Side-chain edits in a minibinder against a winged helix-turn-helix protein

The target was a winged helix-turn-helix domain-containing protein from Chloroflexota.

Target sequence: MIQLTLVQLKAYQARTFCLNPELLLKTPQDAIRFVNERGFVFFWPVKGFTFPSLWAAVAGDRPVPDDHDDPANITWSWKDDLLDQHVWYYGRVLKHKNAFISYDLLPSFYALSPNYGSPEDDIEEDYRLGHLTLESKLIFDTLLEKGPLDTINLRKEAHLTGQNSKSPFNRALDQLQRDFRILPTAIADVGAWHYAFKYDLTHRVYPDLIEEARPISESQARRNLVLAHLRSLGVTREHDITSLFHWEPAVTHRTVESLKKTGEILPEVFLENSQDAWVGTLEIINKMEGSRINY

Starting binder sequence: MKEFSDEQFQNVFNFVKEAIEVGDIDKLKELAEKHGLGDLTDLVEYFIDFVKESDDDISDFIQFENLSPLIQYMFRQLFKIFRQ

Computed backbone of the complex, before any changes:
Amino acid sequence: MIQLTLVQLKAYQARTFCLNPELLLKTPQDAIRFVNERGFVFFWPVKGFTFPSLWAAVAGDRPVPDDHDDPANITWSWKDDLLDQHVWYYGRVLKHKNAFISYDLLPSFYALSPNYGSPEDDIEEDYRLGHLTLESKLIFDTLLEKGPLDTINLRKEAHLTGQNSKSPFNRALDQLQRDFRILPTAIADVGAWHYAFKYDLTHRVYPDLIEEARPISESQARRNLVLAHLRSLGVTREHDITSLFHWEPAVTHRTVESLKKTGEILPEVFLENSQDAWVGTLEIINKMEGSRINY
Amino acid sequence: MKEFSDEQFQNVFNFVKEAIEVGDIDKLKELAEKHGLGDLTDLVEYFIDFVKESDDDISDFIQFENLSPLIQYMFRQLFKIFRQ
């Protein structure tokens, strides 16, 4: 039986999220290591949701300020500067937020995505079946023919510049990124005030990704994602996994039970002041100072 | 990372100040043009739609549009005014 205090859990997360002063990231290379160690992180902290982020790993455990000159804004520069360096996958791929995914974990995300398989054939079929909007199809086809393109030129070339077309265009970019069909690959210096992302097709930028995903079964991909999530958080509940990845609850349950059966996770953790069913990373035993562990 | 002139900073601050005083989201395009931010009017229009059509946090808008820190500040201030 493993019992965990809130203080112990916070101490674990302060280490894995790099919130302790001695762990704060100082360089782009630190950021790359952080993403590789976590598997995936958000860019900013998500209000009301406990998860590692690049910004907090530089800034520490404090709110994102409203001002323009916070020193942690350097993370914005790192993100832009590294887009064409192929050090991680960056895009709107999780909870409608921009996230960084390590290359080690990327094939597991891709194996579960709508873009796994035959991207250029699958887009036509998905459109025909009503799974994609016309705007998503037009953007994909435009990038296939003429990409990479920044958002301004992409909108023009896809013929989506008409009145009331901006919101559908943006929703399509979100859908295509969420599906692992497109990602930002660079920035364009367009206009005086603004960097535009240049988008390209995921399978064009990462042509080996399909083959890297091929040996990973759907169930193994899900196990890999849950393990990375648990290593970052220490403990989690099944409904938090379901919410994070948008899986059916039955799929989450089977994945968690599979990990318990193989001994890859702690099957039961009793968290202070909680009646919920927590599972935990095996790492929490070795990284908690002063913890009391009852087997 | 873009560097902005003192004039560019002042234009953004003056726009935000007047937007607060006017308090009418439908005037934002006009005010942006008045304060030398005319090349942002499409982005302002999208911001207006974002505020009216979604419950999402301003960080989603900022990340999606890949805004520089000065322009992030601008929209964070506008969001406080127009999303109660």
């Amino acid at each position: 039986m493993i019992q965990l205090t809130l203080v112990q859990l916070k101490a674990y997360q302060a280490r894995t999220f790099c919130l302790n002063p001695e762990l704060l990231l100082k360089t782009p290379q630190d950021a790359i290591r952080f993403v590789n160690e976590r598997g995936f992180v958000f860019f900013w902290p998500v209000k009301g949701f406990t998860f590692p982020s690049l910004w907090a790993a530089v800034a520490g455990d404090r709110p994102v300020p409203d001002d323009h000159d916070d020193p942690a804004n350097i993370t914005w520069s790192w993100k832009d500067d590294l887009l064409d360096q192929h050090v991680w996958y960056y895009g709107r791929v999780l909870k409608h937020k921009n996230a960084f995914i390590s290359y080690d974990l990327l094939p597991s995300f891709y194996a579960l995505s709508p873009n796994y398989g035959s991207p250029e054939d699958d887009i036509e079929e998905d459109y025909r079946l009503g799974h994609l909007t016309l705007e998503s199809k037009l953007i994909f086809d435009t990038l296939l023919e003429k990409g990479p393109l920044d958002t301004i030129n992409l909108r023009k070339e896809a013929h989506l510049t008409g009145q009331n077309s901006k919101s559908p265009f943006n929703r399509a970019l979100d859908q295509l990124q969420r599906d692992f069909r497109i990602l930002p690959t660079a920035i364009a210096d367009v206009g005086a005030w603004h960097y535009a992302f240049k988008y390209d097709l995921t399978h064009r930028v990462y042509p080996d990704l399909i083959e890297e995903a091929r040996p990973i079964s759907e169930s193994q991909a899900r196990r890999n994602l849950v393990l990375a999530h648990l290593r970052s958080l220490g403990v989690t509940r099944e409904h938090d996994i379901t919410s994070l990845f948008h899986w059916e609850p039955a799929v989450t349950h089977r994945t968690v039970e599979s990990l318990k059966k193989t001994g890859e996770i702690l099957p039961e953790v009793f968290l202070e002041n909680s009646q919920d069913a927590w599972v935990g990373t095996l790492e929490i035993i070795n990284k908690m100072e002063g913890s009391r562990i009852n087997y | 990372m873009k560097e902005f002139s003192d004039e560019q900073f002042q234009n953004v601050f003056n726009f935000v100040k007047e937007a607060i005083e006017v308090g009418d989201i439908d005037k934002l395009k006009e005010l942006a043009e008045k304060h030398g931010l005319g090349d942002l009017t499409d982005l302002v229009e999208y911001f207006i739609d974002f505020v009216k059509e979604s419950d999402d946090d301003i960080s989603d808008f900022i990340q999606f549009e890949n805004l520089s820190p000065l322009i992030q500040y601008m929209f964070r201030q506008l969001f406080k005014i127009f999303r109660q």

All structures and binding changes described here were predicted computationally, not observed in experiments.

The first candidate, p.Arg76Ile, scored far below the starting design, which remained the baseline. Arg76, in binder helix 5, had only grazed target Trp44, Val64, Pro65 and Asp66, yet with isoleucine the complex could not be modelled reliably. A long, positive side chain may have suited the surroundings of the acidic Asp66.

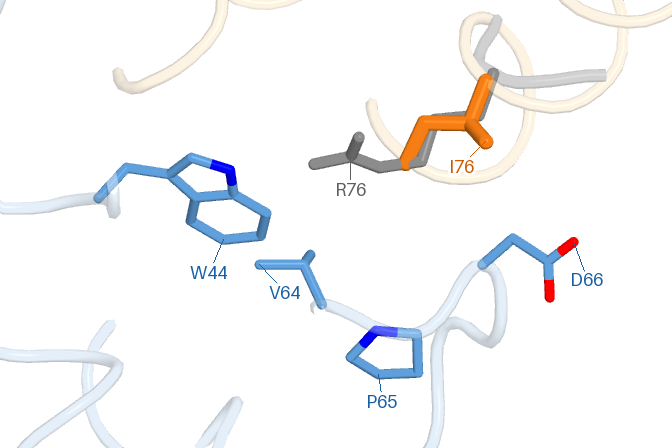
The p.Arg76Ile edit beside target Trp44, Val64, Pro65 and Asp66, with the old side chain gray, the new one orange and target residues blue. Only one of the repeated predictions is pictured each time, with dashes for its possible hydrogen bonds; the text counts only contacts that most of the models share.

In helix 4, p.Asp60Leu brought a large predicted loss. Binder Asp60 had formed a salt bridge with target Lys97, and the variant had no dependable binding position, plausibly because leucine could not pair with that charge.

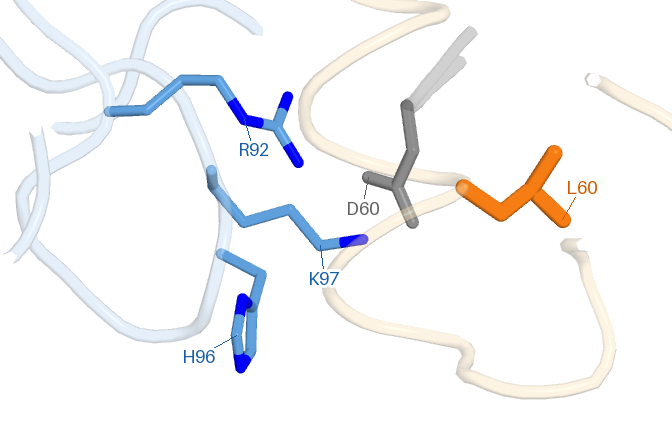
The p.Asp60Leu variant laid onto the earlier pose, near target Arg92, His96 and Lys97.

The pair p.Asp60Ala/p.Glu65Asp ranked worse than the baseline, and its placement was uncertain. Alanine also removed the charge facing target Lys97, while aspartate shortened a side chain that had skimmed target Lys166, Asn170, His194 and Tyr195. The result fitted a need for the salt bridge, although either edit could have contributed.

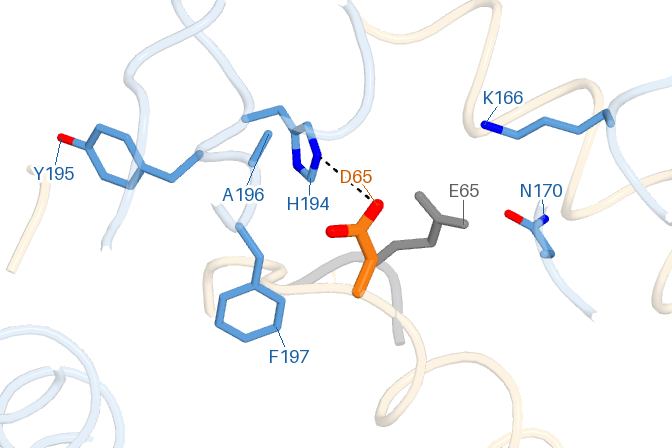
The p.Glu65Asp edit near target Lys166, Asn170, His194 and Tyr195.

With p.Asn11Ile, predicted binding was stronger, and this candidate became the baseline. Asn11 in binder helix 1 had lacked a lasting partner, whereas isoleucine rested against target Trp193. It probably extended the nonpolar cover that binder Phe4, Val12, Leu37, Leu40 and Ile71 gave that large ring.

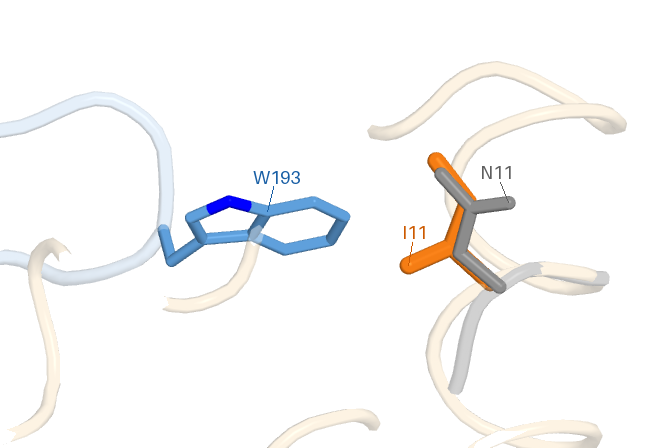
The p.Asn11Ile edit beside target Trp193.

The predicted effect of p.Asp49Ile, in helix 3, was negative. A hydrogen bond to target Ser167 disappeared, and isoleucine found no steady replacement. The binder also shifted, bringing its Asp39 and Leu40 against target Ala192 but drawing its Gln8 and Ile11 off target Trp193 and its Phe9 off target His68.

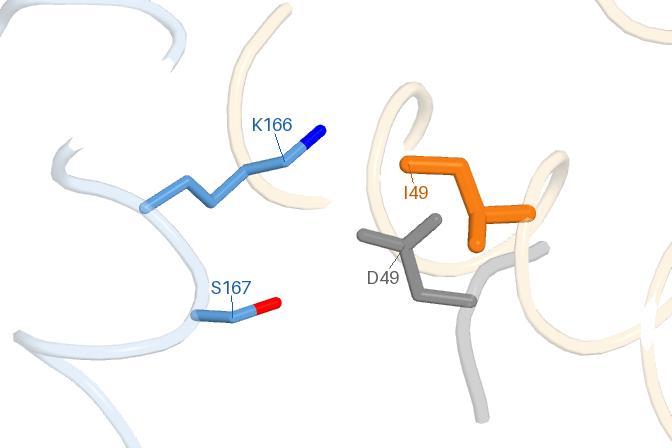
The p.Asp49Ile edit near target Lys166 and Ser167.

The candidate carrying p.Gln77Ser scored below the baseline. Glutamine in binder helix 5 had just reached target Asp66, and the shorter serine did not, while binder Ser68 gained contact with target Tyr195. These small changes did not clearly explain the result.

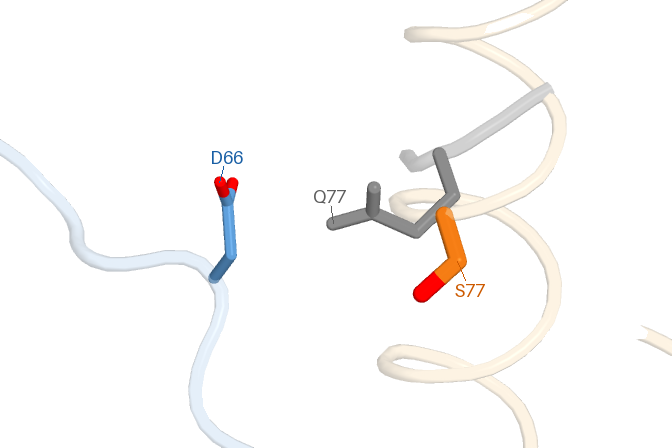
The p.Gln77Ser edit beside target Asp66.

Combining p.Asp49Ile/p.Glu65Phe gave a predicted gain, and both edits were carried forward. Binder position 49 traded its hydrogen bond to target Ser167 for packing against target Lys166, which also gained a salt bridge from binder Asp42. Binder Phe65, like the glutamate before it, lay only loosely against target Asn170 and Tyr195, though it also brushed His194 and Ala196. Since p.Asp49Ile alone had ranked worse against the same baseline, phenylalanine evidently made the difference. Its effect may have been indirect, as binder Leu67 and Tyr73 gained contacts while Gln8, Phe9 and Ile11 again lost theirs.

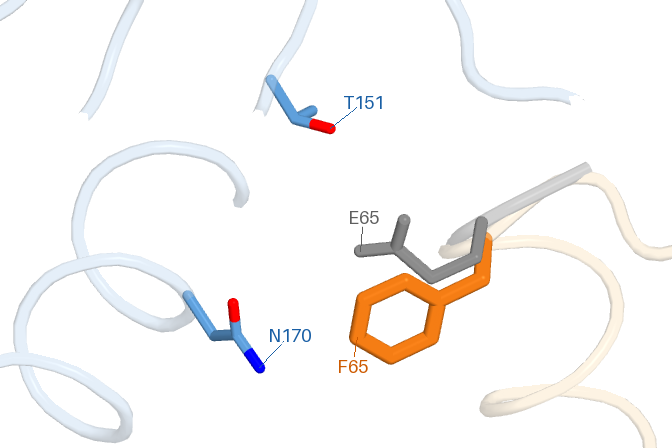
The p.Glu65Phe edit near target Thr151 and Asn170.

Predicted binding was essentially unchanged by p.Asp42Leu/p.Ile49Glu, so the baseline stood. Binder Leu42 packed against target Lys166 in place of the salt bridge, while binder Glu49 left that lysine and restored the hydrogen bond to target Ser167. The two exchanges of polar and nonpolar contact may have offset each other.

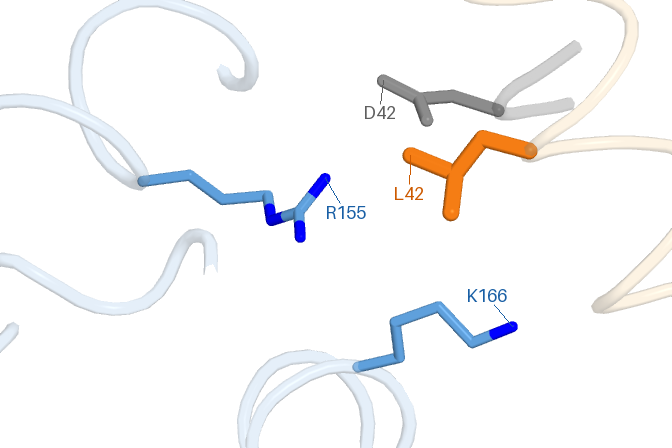
The p.Asp42Leu edit near target Arg155 and Lys166.

In helix 5, p.Ile71Val/p.Gln72Asn ranked far worse. Each side chain lost a carbon: valine still met target Trp193, but asparagine gave up the glutamine's faint contacts with target Trp44 and Trp76. Binder Ile49 and Leu67 also parted from target Lys166 and His194, respectively. A looser fit was a possible cause, although the contacts hardly accounted for so large an effect.

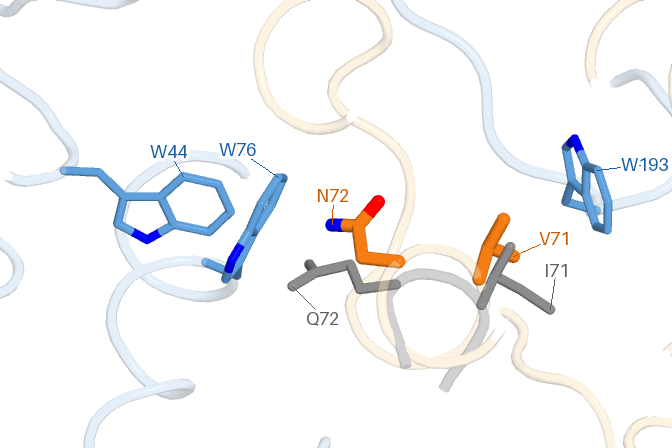
The p.Ile71Val/p.Gln72Asn edits with target Trp44, Trp76 and Trp193.

For p.Ile62Val/p.Phe64His, predicted binding was much weaker, and no reliable arrangement of the complex emerged. In binder helix 4, Ile62 had lain against target Trp44 and Trp76, and Phe64 against target Arg92, Asn170 and Leu173. Smaller or more polar replacements probably covered these surfaces poorly, but their separate effects were unknown.

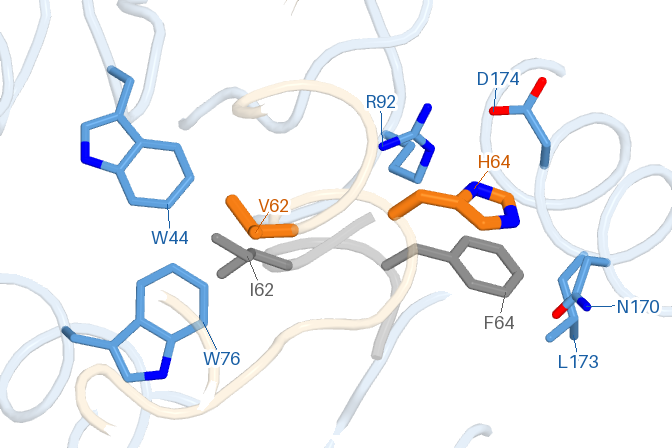
The p.Ile62Val/p.Phe64His edits among target Trp44, Trp76, Arg92, Asn170 and Leu173.

At the amino terminus, p.Met1Tyr scored above the baseline and replaced it. Methionine had made only glancing contact with target Tyr195, whereas tyrosine settled against target Trp76 and Ser77, where its broad ring presumably offered better packing. Binder Gln8 and Phe9 regained target Trp193 and His68, respectively, although some packing on target Lys166 and His194 was lost.

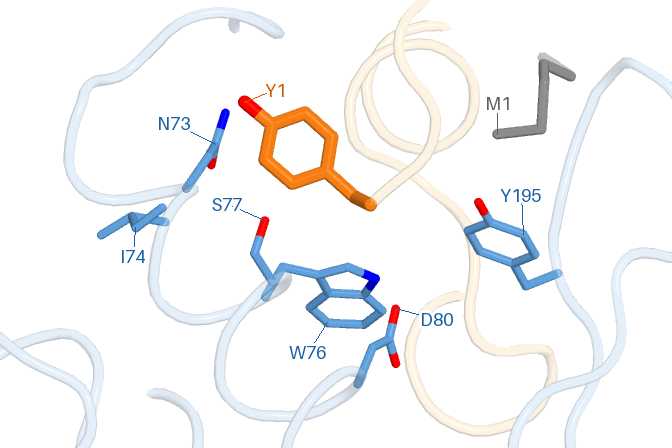
The p.Met1Tyr edit near target Trp76, Ser77 and Tyr195, with the old binder laid onto the new pose.

A predicted loss followed p.Gly36Trp/p.Ser59Leu. In a binder loop, the bulky tryptophan merely exchanged a marginal contact with target Trp193 for one with Ala192. Binder Leu59 kept the serine's contact with target Trp44 and added Val64. Meanwhile, binder Lys2 lost its salt bridge to target Asp189 and its hydrogen bond to the Gly191 backbone, which may have outweighed new hydrogen bonds to the same target loop.

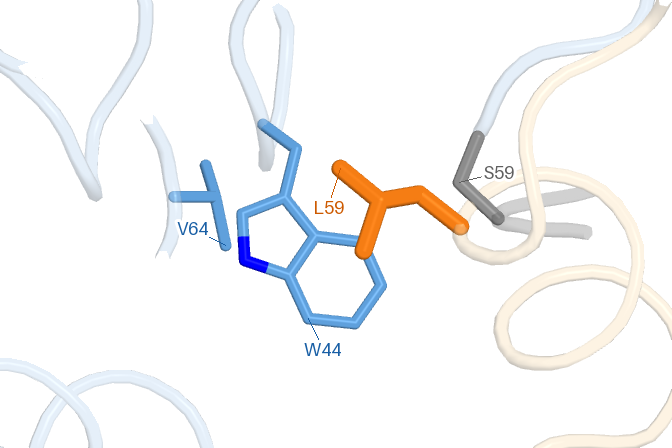
The p.Ser59Leu edit beside target Trp44 and Val64.

The candidate with p.Ile11Val/p.Glu45Lys ranked worse. In the baseline, binder Ile11 had again touched target Trp193, and binder Glu45 had formed a salt bridge with target Lys166. Neither replacement held its partner, perhaps because valine was too short and lysine was repelled by a like charge. Binder Lys2 also lost its links to target Asp189 and Gly191, and neither edit could be blamed alone.

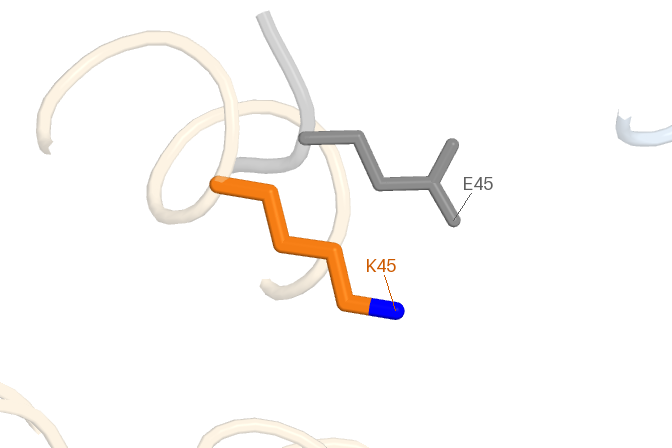
The p.Glu45Lys edit, with the old binder laid onto the new pose and no target residue close enough to draw.

The predicted effect of p.Pro69Tyr was strongly negative. Proline in binder helix 5 had fitted against target His68 and Asn73, and the variant could not be placed with confidence. Tyrosine may have been too bulky there, or the backbone may have needed proline's rigidity.

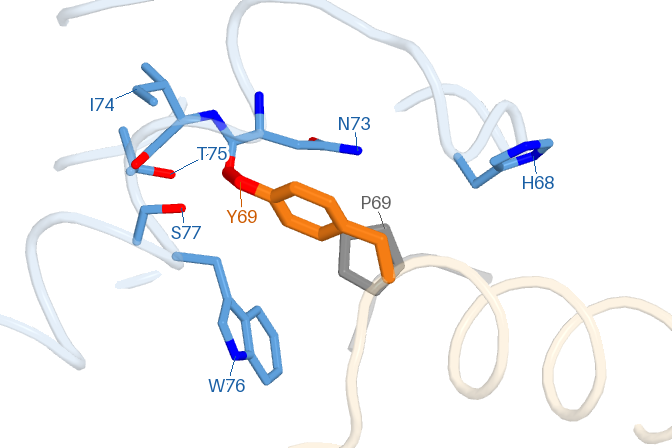
The p.Pro69Tyr edit near target His68, Asn73 and Trp76.

The best design overall carried p.Met1Tyr/p.Asn11Ile/p.Asp49Ile/p.Glu65Phe. It ranked far better than the start, and its interface was predicted with confidence.

Final binder sequence: YKEFSDEQFQIVFNFVKEAIEVGDIDKLKELAEKHGLGDLTDLVEYFIIFVKESDDDISDFIQFFNLSPLIQYMFRQLFKIFRQ

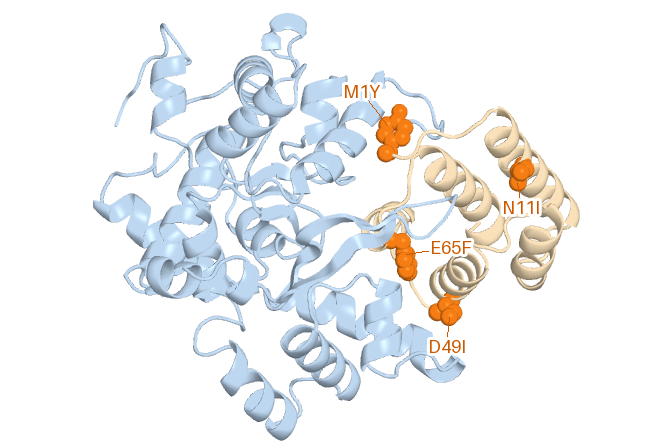
The whole final complex, with the target pale blue, the binder pale orange and side chains that differ from the start as orange spheres.

The predictions favored a binder that surrounded target Trp193 with nonpolar side chains at positions 4, 11, 12, 37 and 40. They also favored an aromatic Tyr1 against target Trp76, Ile62 against target Trp44 and Trp76, phenylalanines at 64 and 65 near target Asn170, and a compact Pro69 beside target His68. Around this packing, the preferred designs matched charges: binder Lys2 with target Asp189, binder Asp60 with target Lys97, binder Asp42 and Glu45 with target Lys166, and binder Arg76 and Lys80 near target Asp66. The binder changes to avoid were nonpolar replacements of Asp60 or Arg76, a large ring at 69, serine at 77, and Ile49 without Phe65. On the less certain evidence of paired edits, the predictions also disfavored shorter side chains at 11, 62, 71 and 72, added bulk at 36 and 59, histidine at 64 and a positive charge at 45.